Target, a DinB-like domain-containing protein from Chloroflexota: MSDKDILIVIEQFQKSHEALLDSLGEVEPKEAFEGSQWSISDVLIHLNLSKFIDALEKIVSQESLMLPKYETLEVAFQSYISEIKINHERLIELLQRIPSDMLDKKVTECNPENNYPALTLLDLLKRMSKHEFVHAQQIVNTLTEVRNKD

Starting design, a 66-residue minibinder: SLGGMTLEEVLRILSPFFREEQEELRERLRQAVENGRMTEQQGREEMADLLDQQAFIYVLVPMRYQ

Backbone model:
């Protein structure tokens, strides 16, 4: 049962990833940086786990944290997409290695300041598996908004 | 190289960084709700999204250190 639960979660991650990539297929690079406070590029940066992993490695090595700067919007947009694809593959590999007996363990504690509940690992994975799907709709809506301003 | 740091030590280094991200997002969301750009429920969902992501990094850290 626990092994089937992780397979279902992996399938949801994959479906969400495909929805995200579909939402980006019509986006021009300039459009990804337009908008008020929630540009498409901001969504991609938010979704990109390698940003946190890179920050972790730099903090641990005592290096300065610096966000990458790219030469053009076109390169930046494509780099964000490439990072999301690479991190998706890495994530799927890591998920397949999670021991079944870890799924019921609590991995968060209740945080009243932020209205955040205590979650098991399985609960957290189910929530994370839908992140890209939820944001895929946000990207579609933002693209419509950007194009209607003209 | 991790230089012999324990998982607890790494997580202790991450906590101020994650707290700063939470505070920055909270202020941004407060302004967006106040300005009518999003509902309070949408703001809570965005904060939960960040907290889920930070918790997920804590899950991934042991795997990366091994």
């Amino acid at each position: 049962m626990s092994d089937k639960d992780i397979l279902i979660v992996i399938e949801q991650f994959q479906k969400s990833h495909e929805a995200l990539l579909d939402s980006l297929g019509e986006v021009e690079p300039k459009e990804a940086f337009e908008g008020s406070q929630w540009s498409i590029s901001d969504v991609l940066i938010h979704l990109n786990l390698s940003k946190f992993i890179d920050a972790l490695e730099k903090i641990v090595s005592q290096e300065s944290l610096m966000l990458p700067k790219y030469e053009t919007l076109e390169v930046a947009f494509q780099s964000y997409i490439s990072e999301i694809k690479i991190n998706h593959e890495r994530l799927i590999e890591l998920l397949q290695r999670i021991p079944s007996d870890m799924l019921d363990k609590k991995v968060t504690e209740c945080n009243p300041e932020n209205n955040y509940p205590a979650l098991t690992l399985l609960d957290l994975l189910k929530r994370m598996s839908k992140h890209e799907f939820v944001h895929a709709q946000q990207i579609v809506n933002t693209l419509t908004e950007v194009r209607n301003k003209d | 190289s991790l230089g012999g740091m324990t998982l607890e030590e790494v997580l202790r280094i991450l906590s101020p960084f994650f707290r700063e991200e939470q505070e920055e997002l909270r202020e941004r969301l407060r302004q967006a709700v106040e300005n009518g750009r999003m509902t309070e429920q949408q703001g809570r969902e965005e904060m939960a999204d960040l907290l889920d992501q930070q918790a997920f990094i804590y899950v991934l850290v042991p795997m990366r250190y091994q």

The site is mostly helical. It includes a hydrophobic strip (target Phe52, Leu56, Ile59 and Val60), a leucine-rich patch (target Leu91, Leu94, Leu124, Leu125 and Met128) and a more polar region (target His46, Asn114, Tyr116, Arg127 and His131). All structures and binding effects described here come from computational prediction, and none has been measured at the bench. Each mutant is made from the parent, the best design so far, and compared with it. Residues belong to the binder unless marked as the target's.

The first mutant is E46M/Q53G/M63Y, all in helix 2. In the parent, Glu46 has no steady partner, Gln53 hydrogen-bonds to the backbone of target His46, and Met63 rests on target Leu94 and Ile98. This mutant is predicted to bind far worse and is not kept. No reliable bound structure emerges. Glycine may destabilize the helix as well as removing the hydrogen bond, though the other mutations could contribute.

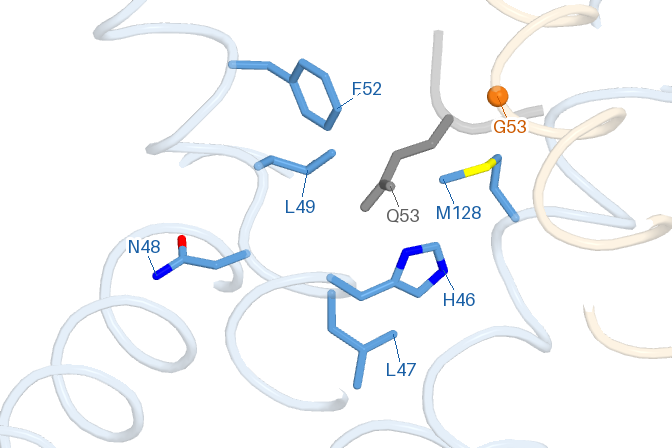
Q53G, overlaid on the parent's pose, with the old side chain in gray, the new residue in orange and target residues including His46, Leu49 and Phe52 in blue. These views use one predicted model apiece and draw its polar contacts as dashes; some don't hold up in repeat predictions, and the text doesn't count them.

L2F/L25F/D49S alters Leu2, a loop residue against target Val60; Leu25, in helix 1 without a steady contact; and Asp49, in helix 2 and hydrogen-bonded to target His46 and His131. With these mutations, predicted affinity rises, and the mutant becomes the parent. Phe2 meets target Glu57, Phe25 lies against target Trp38 and His46, and Ser49 keeps a hydrogen bond to target His131. Elsewhere, Arg37 gains a salt bridge to target Glu145 and Glu46 a hydrogen bond to target His135, while Val10 leaves target Leu56. New aromatic packing at position 25 is a plausible contributor, but its effect is not isolated.

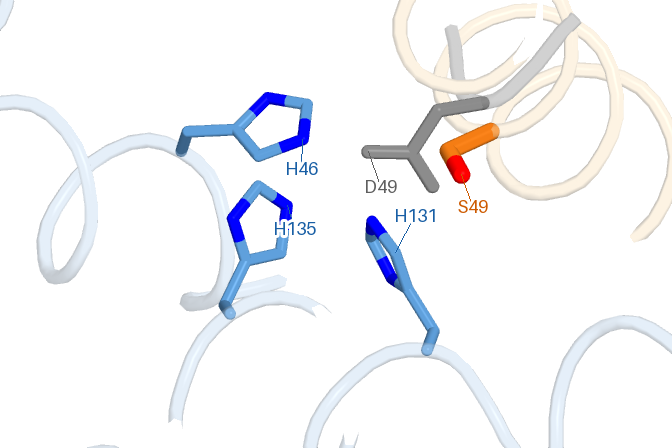
D49S beside target His46, His131 and His135.

In R26H/L29I/R37F, helix 1 loses Arg26, which hydrogen-bonds to target Asn114, and Leu29, which touches target Trp38. The following loop loses Arg37, which pairs with target Glu145 but sits near the like charge of target Lys149. The combination amounts to a large downgrade in modelled binding, and the parent stands. The mutant cannot be placed with confidence. Histidine may be too short to keep the hydrogen bond, and phenylalanine cannot form a salt bridge.

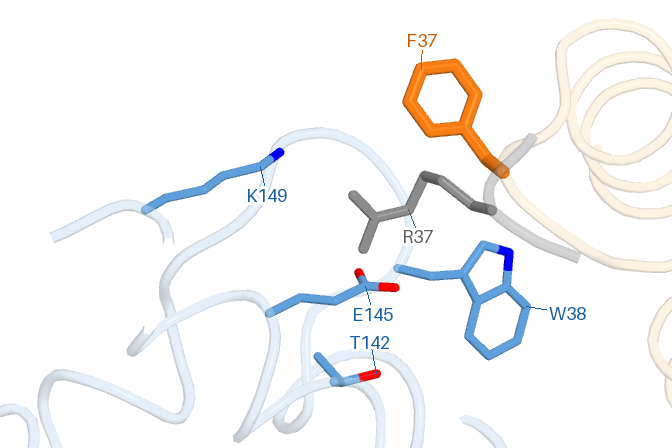
R37F, overlaid on the parent's pose, near target Trp38, Glu145 and Lys149.

F18W/F25M/L51A changes three hydrophobic contacts: Phe18 of helix 1 on target Phe52, Phe25 on target Trp38 and His46, and Leu51 of helix 2 on target Asn114 and Tyr116. According to the prediction, it makes the binder much worse at holding the target, so it is dropped. Trp18 and Met25 keep the same partners, whereas Ala51 reaches only target Tyr116, and Phe56 loses target Leu124. These modest differences do not fully explain so large a loss. A flexible methionine may cover the target's rings less well than a flat phenylalanine.

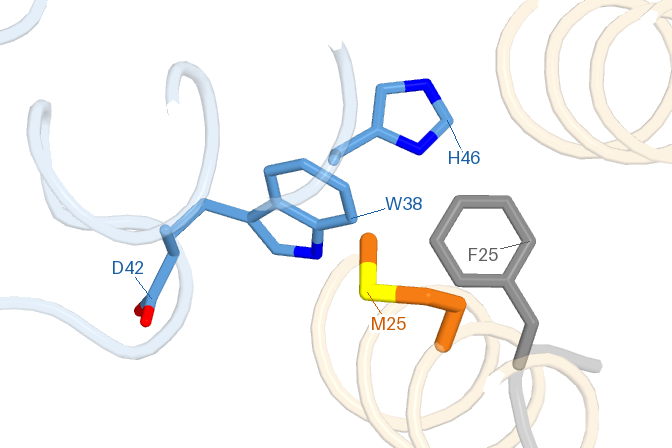
F25M with target Trp38, Asp42 and His46.

Next is R28N/D52V/V59I. Arg28 of helix 1 only grazes target Gln37, Trp38 and Asp42. In helix 2, Asp52 hydrogen-bonds to target Tyr116 and pairs with target Arg127, while Val59 sits against target Val107 and Leu121. If these mutations are made, the binder is expected to bind far worse, and the parent is retained. The bound arrangement becomes uncertain. Val52 is a reasonable suspect, since it can make neither of the aspartate's polar interactions.

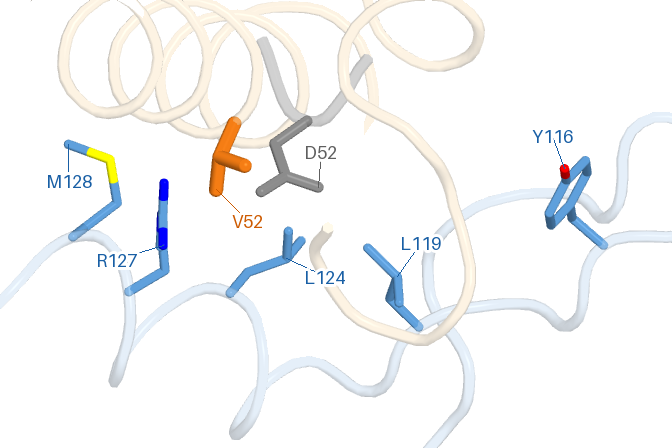
D52V among target Tyr116, Leu124 and Arg127.

L14Y/R37I/F56Y replaces Leu14, a helix 1 contact of target Leu56; Arg37, the partner of target Glu145; and Phe56, which projects from helix 2 into the leucine-rich patch. The computed result is much weaker binding, and the mutant is set aside without a dependable model of its complex. Placing a tyrosine hydroxyl among nonpolar side chains is probably costly, as may be the loss of the salt bridge.

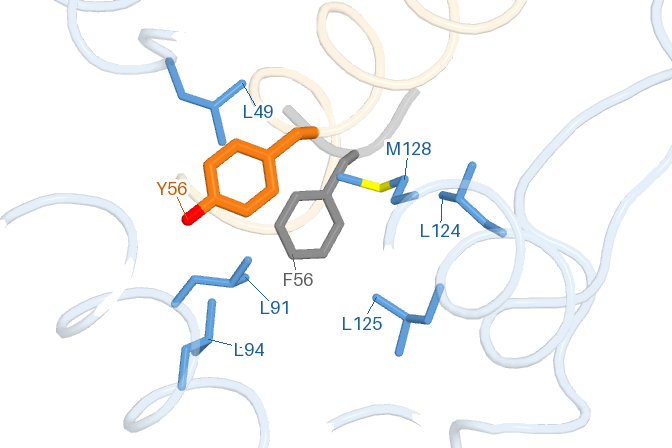
F56Y, overlaid on the parent's pose, among target Leu91, Leu94, Leu124, Leu125 and Met128.

L14A/E46Y/V59L affects Leu14 on target Leu56, the hydrogen bond from Glu46 to target His135, and Val59 on target Val107 and Leu121. With this set, predicted affinity falls sharply, leaving the parent in place. New contacts cannot be assigned reliably. Alanine offers less surface to the hydrophobic strip, and the larger residues at positions 46 and 59 may not fit.

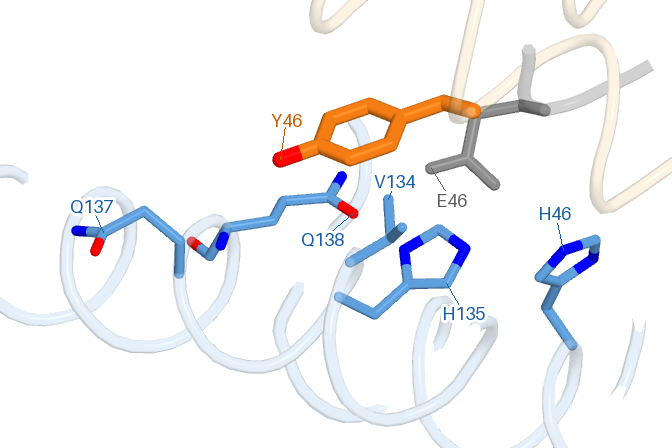
E46Y near target His46, Val134, His135 and Gln138.

M5K/A48D introduces two charges. Met5, in the N-terminal loop, touches target Val60, and Ala48 of helix 2 lies just within reach of target Tyr116 and Arg127. The pair is a predicted upgrade to binding and is carried forward. Lys5 still touches target Val60, presumably through its aliphatic stem, and Ile13 now joins it. Asp48 forms a salt bridge with target Arg127. A second carboxylate beside this arginine, in addition to Asp52, is a likely source of the gain, although Lys5 may share in it.

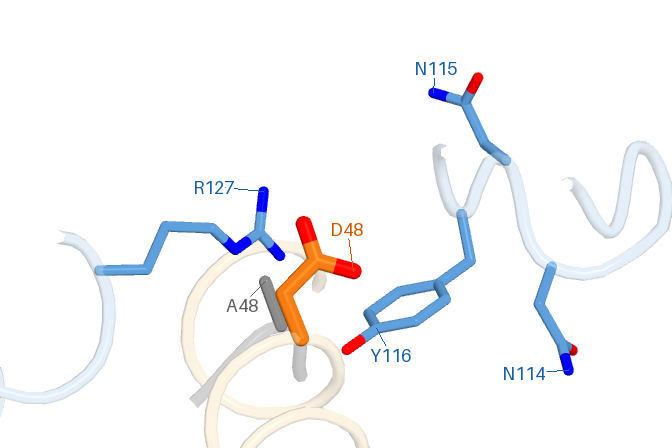
A48D beside target Asn114, Tyr116 and Arg127.

L14M/A32I lies within helix 1, where Leu14 contacts target Leu56 and Ile59, and Ala32 brushes target Trp38. By the prediction, the mutant is worse at holding the target, and it is not adopted. Met14 keeps both partners and Ile32 settles against target Gln37 and Trp38. Ile13, Phe17 and Gln22 also gain contacts, but Phe2 leaves target Leu56, and Lys5 and Val10 leave target Val60. Looser packing at the N-terminus may outweigh the additions.

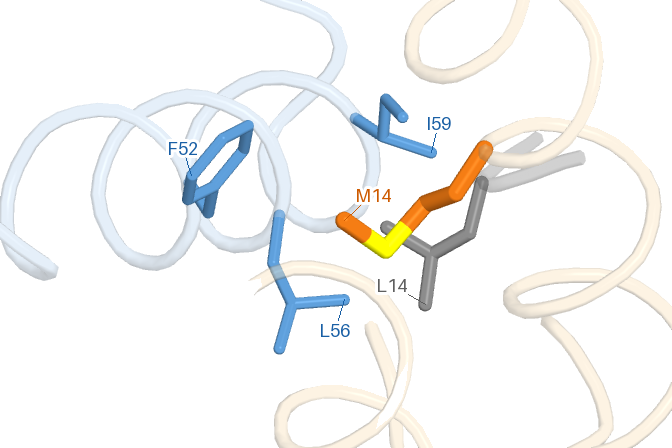
L14M with target Phe52, Leu56 and Ile59.

In R37Y/D48N/A55E, the replaced Arg37 engages target Glu145 and the backbone of target Gln37, Asp48 pairs with target Arg127, and Ala55 of helix 2 faces target Leu124. If all three are changed, the binder is predicted to bind far worse, so the parent stays. No trustworthy pose is found. Removing charges used in salt bridges while placing a carboxylate against a leucine could account for this.

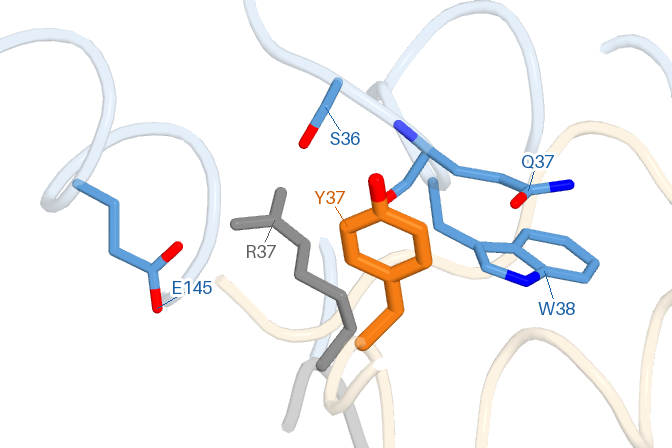
R37Y, overlaid on the parent's pose, near target Gln37, Trp38 and Glu145.

I13R/L14K/F25L alters helix 1 at Ile13 (on target Val60), Leu14 (on target Leu56 and Ile59) and Phe25 (on target Trp38 and His46). This mutant binds far worse in the prediction and is discarded. Its position on the target is unresolved. Adjacent positive charges probably suit the hydrophobic strip poorly, and position 25 reverts to a leucine that made no steady contact in the starting design.

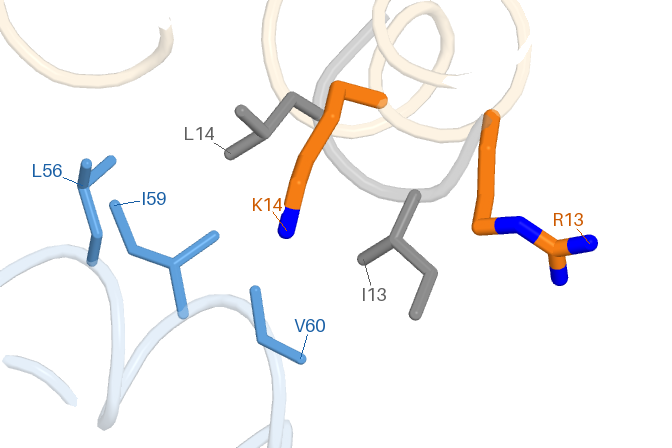
I13R/L14K, overlaid on the parent's pose, facing target Leu56, Ile59 and Val60.

R28K/E46T/Q53M replaces Arg28, in marginal contact with target Trp38; Glu46, hydrogen-bonded to target His135; and Gln53, which now lies against target Ser50. With these mutations, computed affinity rises, giving a new parent. Lys28 lies along target Trp38 and forms a salt bridge with target Asp42. Thr46 touches target Trp38 and His135 and hydrogen-bonds to target Gln138. Met53 meets target His46 and Phe52, and Phe56 picks up target Leu94. Closer packing around the target's aromatic rings may explain the gain, which cannot be assigned to one mutation.

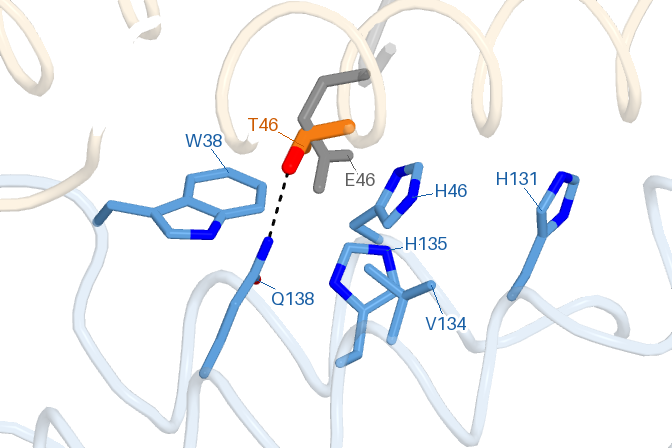
E46T among target Trp38, His135 and Gln138.

K28G/A32E/D48P changes Lys28, which engages target Trp38 and Asp42; Ala32, which skims target Gln37 and Trp38; and Asp48, the partner of target Arg127. It represents a large downgrade in predicted binding and is not kept. Gly28 and Glu32 make no steady contacts, Pro48 touches target Tyr116 in place of the salt bridge, and Leu29 loses target Trp38. The lost charge pairs probably matter, and both glycine and proline tend to destabilize helices.

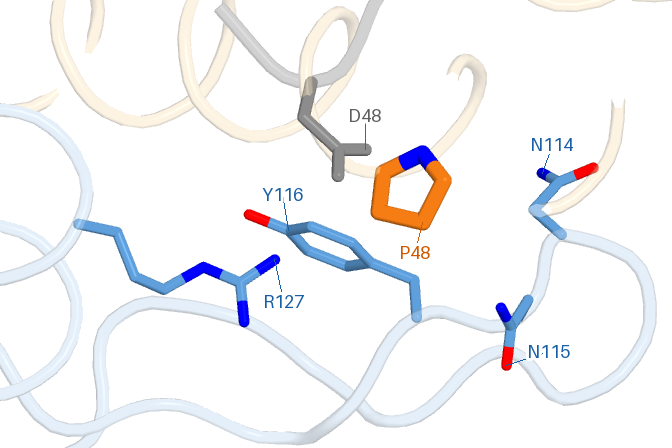
D48P beside target Asn114, Tyr116 and Arg127.

F17Y/N35H/F56Y involves two helix 1 residues, Phe17 on target Ile59 and Leu65 and Asn35 at the edge of target Gln37, together with Phe56 in the leucine-rich patch. According to the prediction, the binder becomes much worse at holding the target, and the parent is unchanged. The complex is too uncertain to interpret. Both mutants containing Tyr56 fare badly, consistent with a patch that disfavors a hydroxyl, but neither tests it alone.

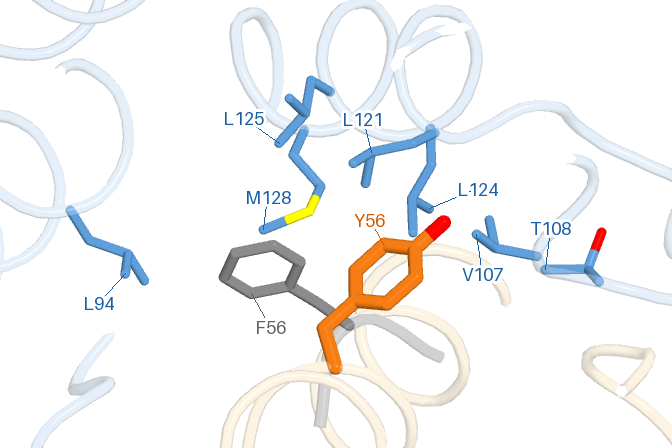
F56Y, overlaid on the parent's pose, with target Leu94, Leu121, Leu124, Leu125 and Met128.

In I13V/K28L/T46F, the outgoing Ile13 covers target Ile59 and Val60, Lys28 engages target Trp38 and Asp42, and Thr46 contacts target Trp38, His135 and Gln138. If these are exchanged, binding is expected to be far weaker, and the mutant is dropped. It has no well-defined bound position. Leucine and phenylalanine cannot keep the salt bridge and hydrogen bond, and a ring at position 46 may be too bulky.

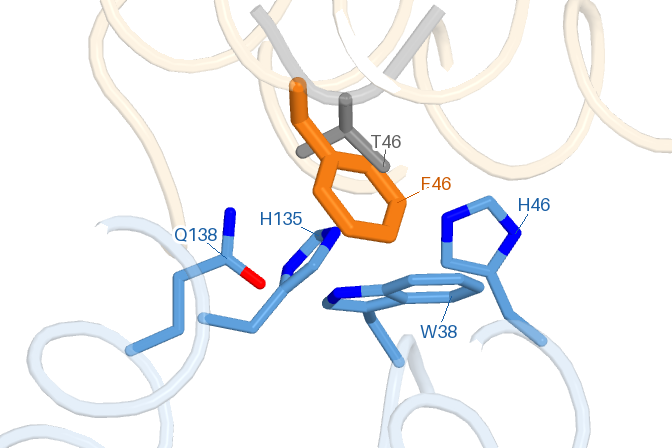
T46F, overlaid on the parent's pose, near target Trp38, His46, His135 and Gln138.

I13E/L14M changes neighbors on the hydrophobic strip, Ile13 on target Ile59 and Val60 and Leu14 on target Leu56. The mutant is predicted to bind worse, so the parent remains. Glu13 retains only target Ile59, while Met14 stays on target Leu56. Phe2 loses target Leu56 and Glu57, and Lys5 moves from target Val60 to target Gln62 and the backbone of target Ile59. A charge on the strip may be unfavorable, but both mutants containing Met14 lose N-terminal contacts, so the methionine could also be responsible.

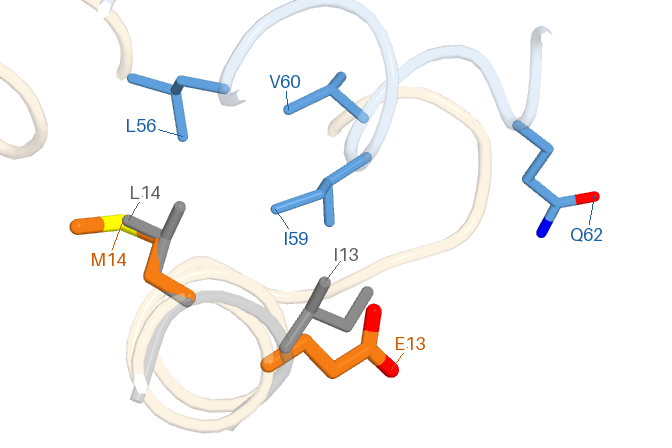
I13E/L14M facing target Leu56, Ile59, Val60 and Gln62.

K5A/L51F/F56L replaces Lys5 on target Val60, Leu51 on target Asn114 and Tyr116, and Phe56 in the leucine-rich patch. With this combination, modelled affinity falls steeply, and the parent is retained. The prediction does not settle on a pose. Leu56 may underfill the space the ring occupies, and Phe51 may crowd the target loop.

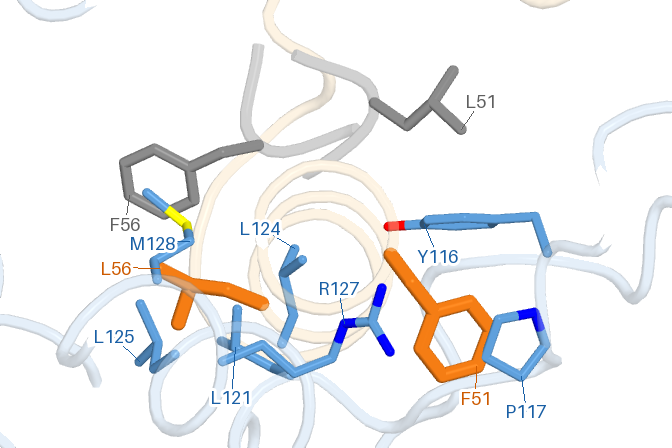
L51F/F56L, overlaid on the parent's pose, near target Tyr116, Leu121, Leu124 and Met128.

F17T/R37Q alters Phe17, which rests on target Ile59 and Leu65, and Arg37, which engages target Gln37 and Glu145 close to target Lys149. The pair is a large predicted downgrade and is not carried forward. The binder shifts on the target: Thr17 has no steady partner, Gln37 hydrogen-bonds to the backbone of target Trp38, and Phe2 and Lys5 lose contacts along the strip. Giving up both a hydrophobic contact and a salt bridge may let the binder slip.

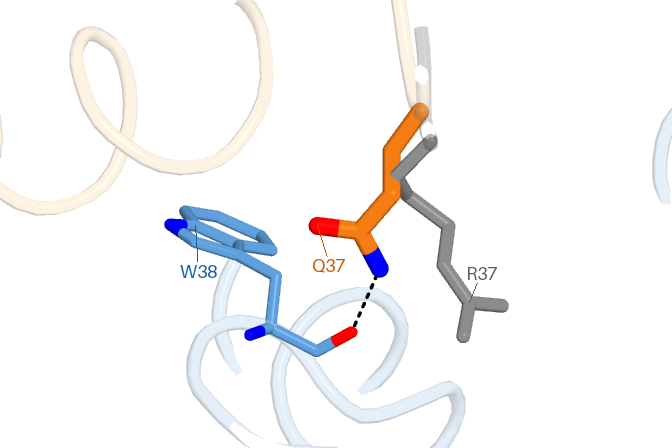
R37Q beside target Trp38, with the parent overlaid on the mutant's pose.

The best design overall is L2F/M5K/L25F/R28K/E46T/A48D/D49S/Q53M. It is predicted to bind far better than the starting design, and its interface is modelled with confidence.

Final sequence: SFGGKTLEEVLRILSPFFREEQEEFREKLRQAVENGRMTEQQGRETMDSLLDMQAFIYVLVPMRYQ

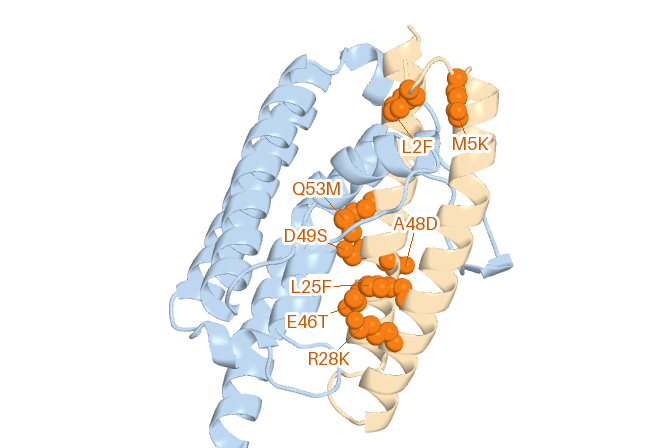
The final complex, with the target in pale blue, the binder in pale orange and side chains that differ from the start as orange spheres.

Because every mutant carries several mutations, preferences at single positions are inferences. The predictions favor nonpolar side chains on both hydrophobic surfaces: Phe2, Val10, Ile13, Leu14 and Phe17 along the strip, and Phe56, flanked by Ala55 and Val59, at the leucine-rich patch. Around target Trp38 and His46, they favor an aromatic ring at position 25, methionine at 53 and small hydroxyl-bearing residues at 46 and 49. They also favor complementary charges, with Lys28 opposite target Asp42, Arg37 opposite target Glu145, and Asp48 and Asp52 opposite target Arg127. They disfavor mutants that remove those charges, put hydroxyls or charges in place of the hydrophobic helix contacts, shrink those contacts, place a bulky residue at position 46, or introduce glycine or proline into the helices.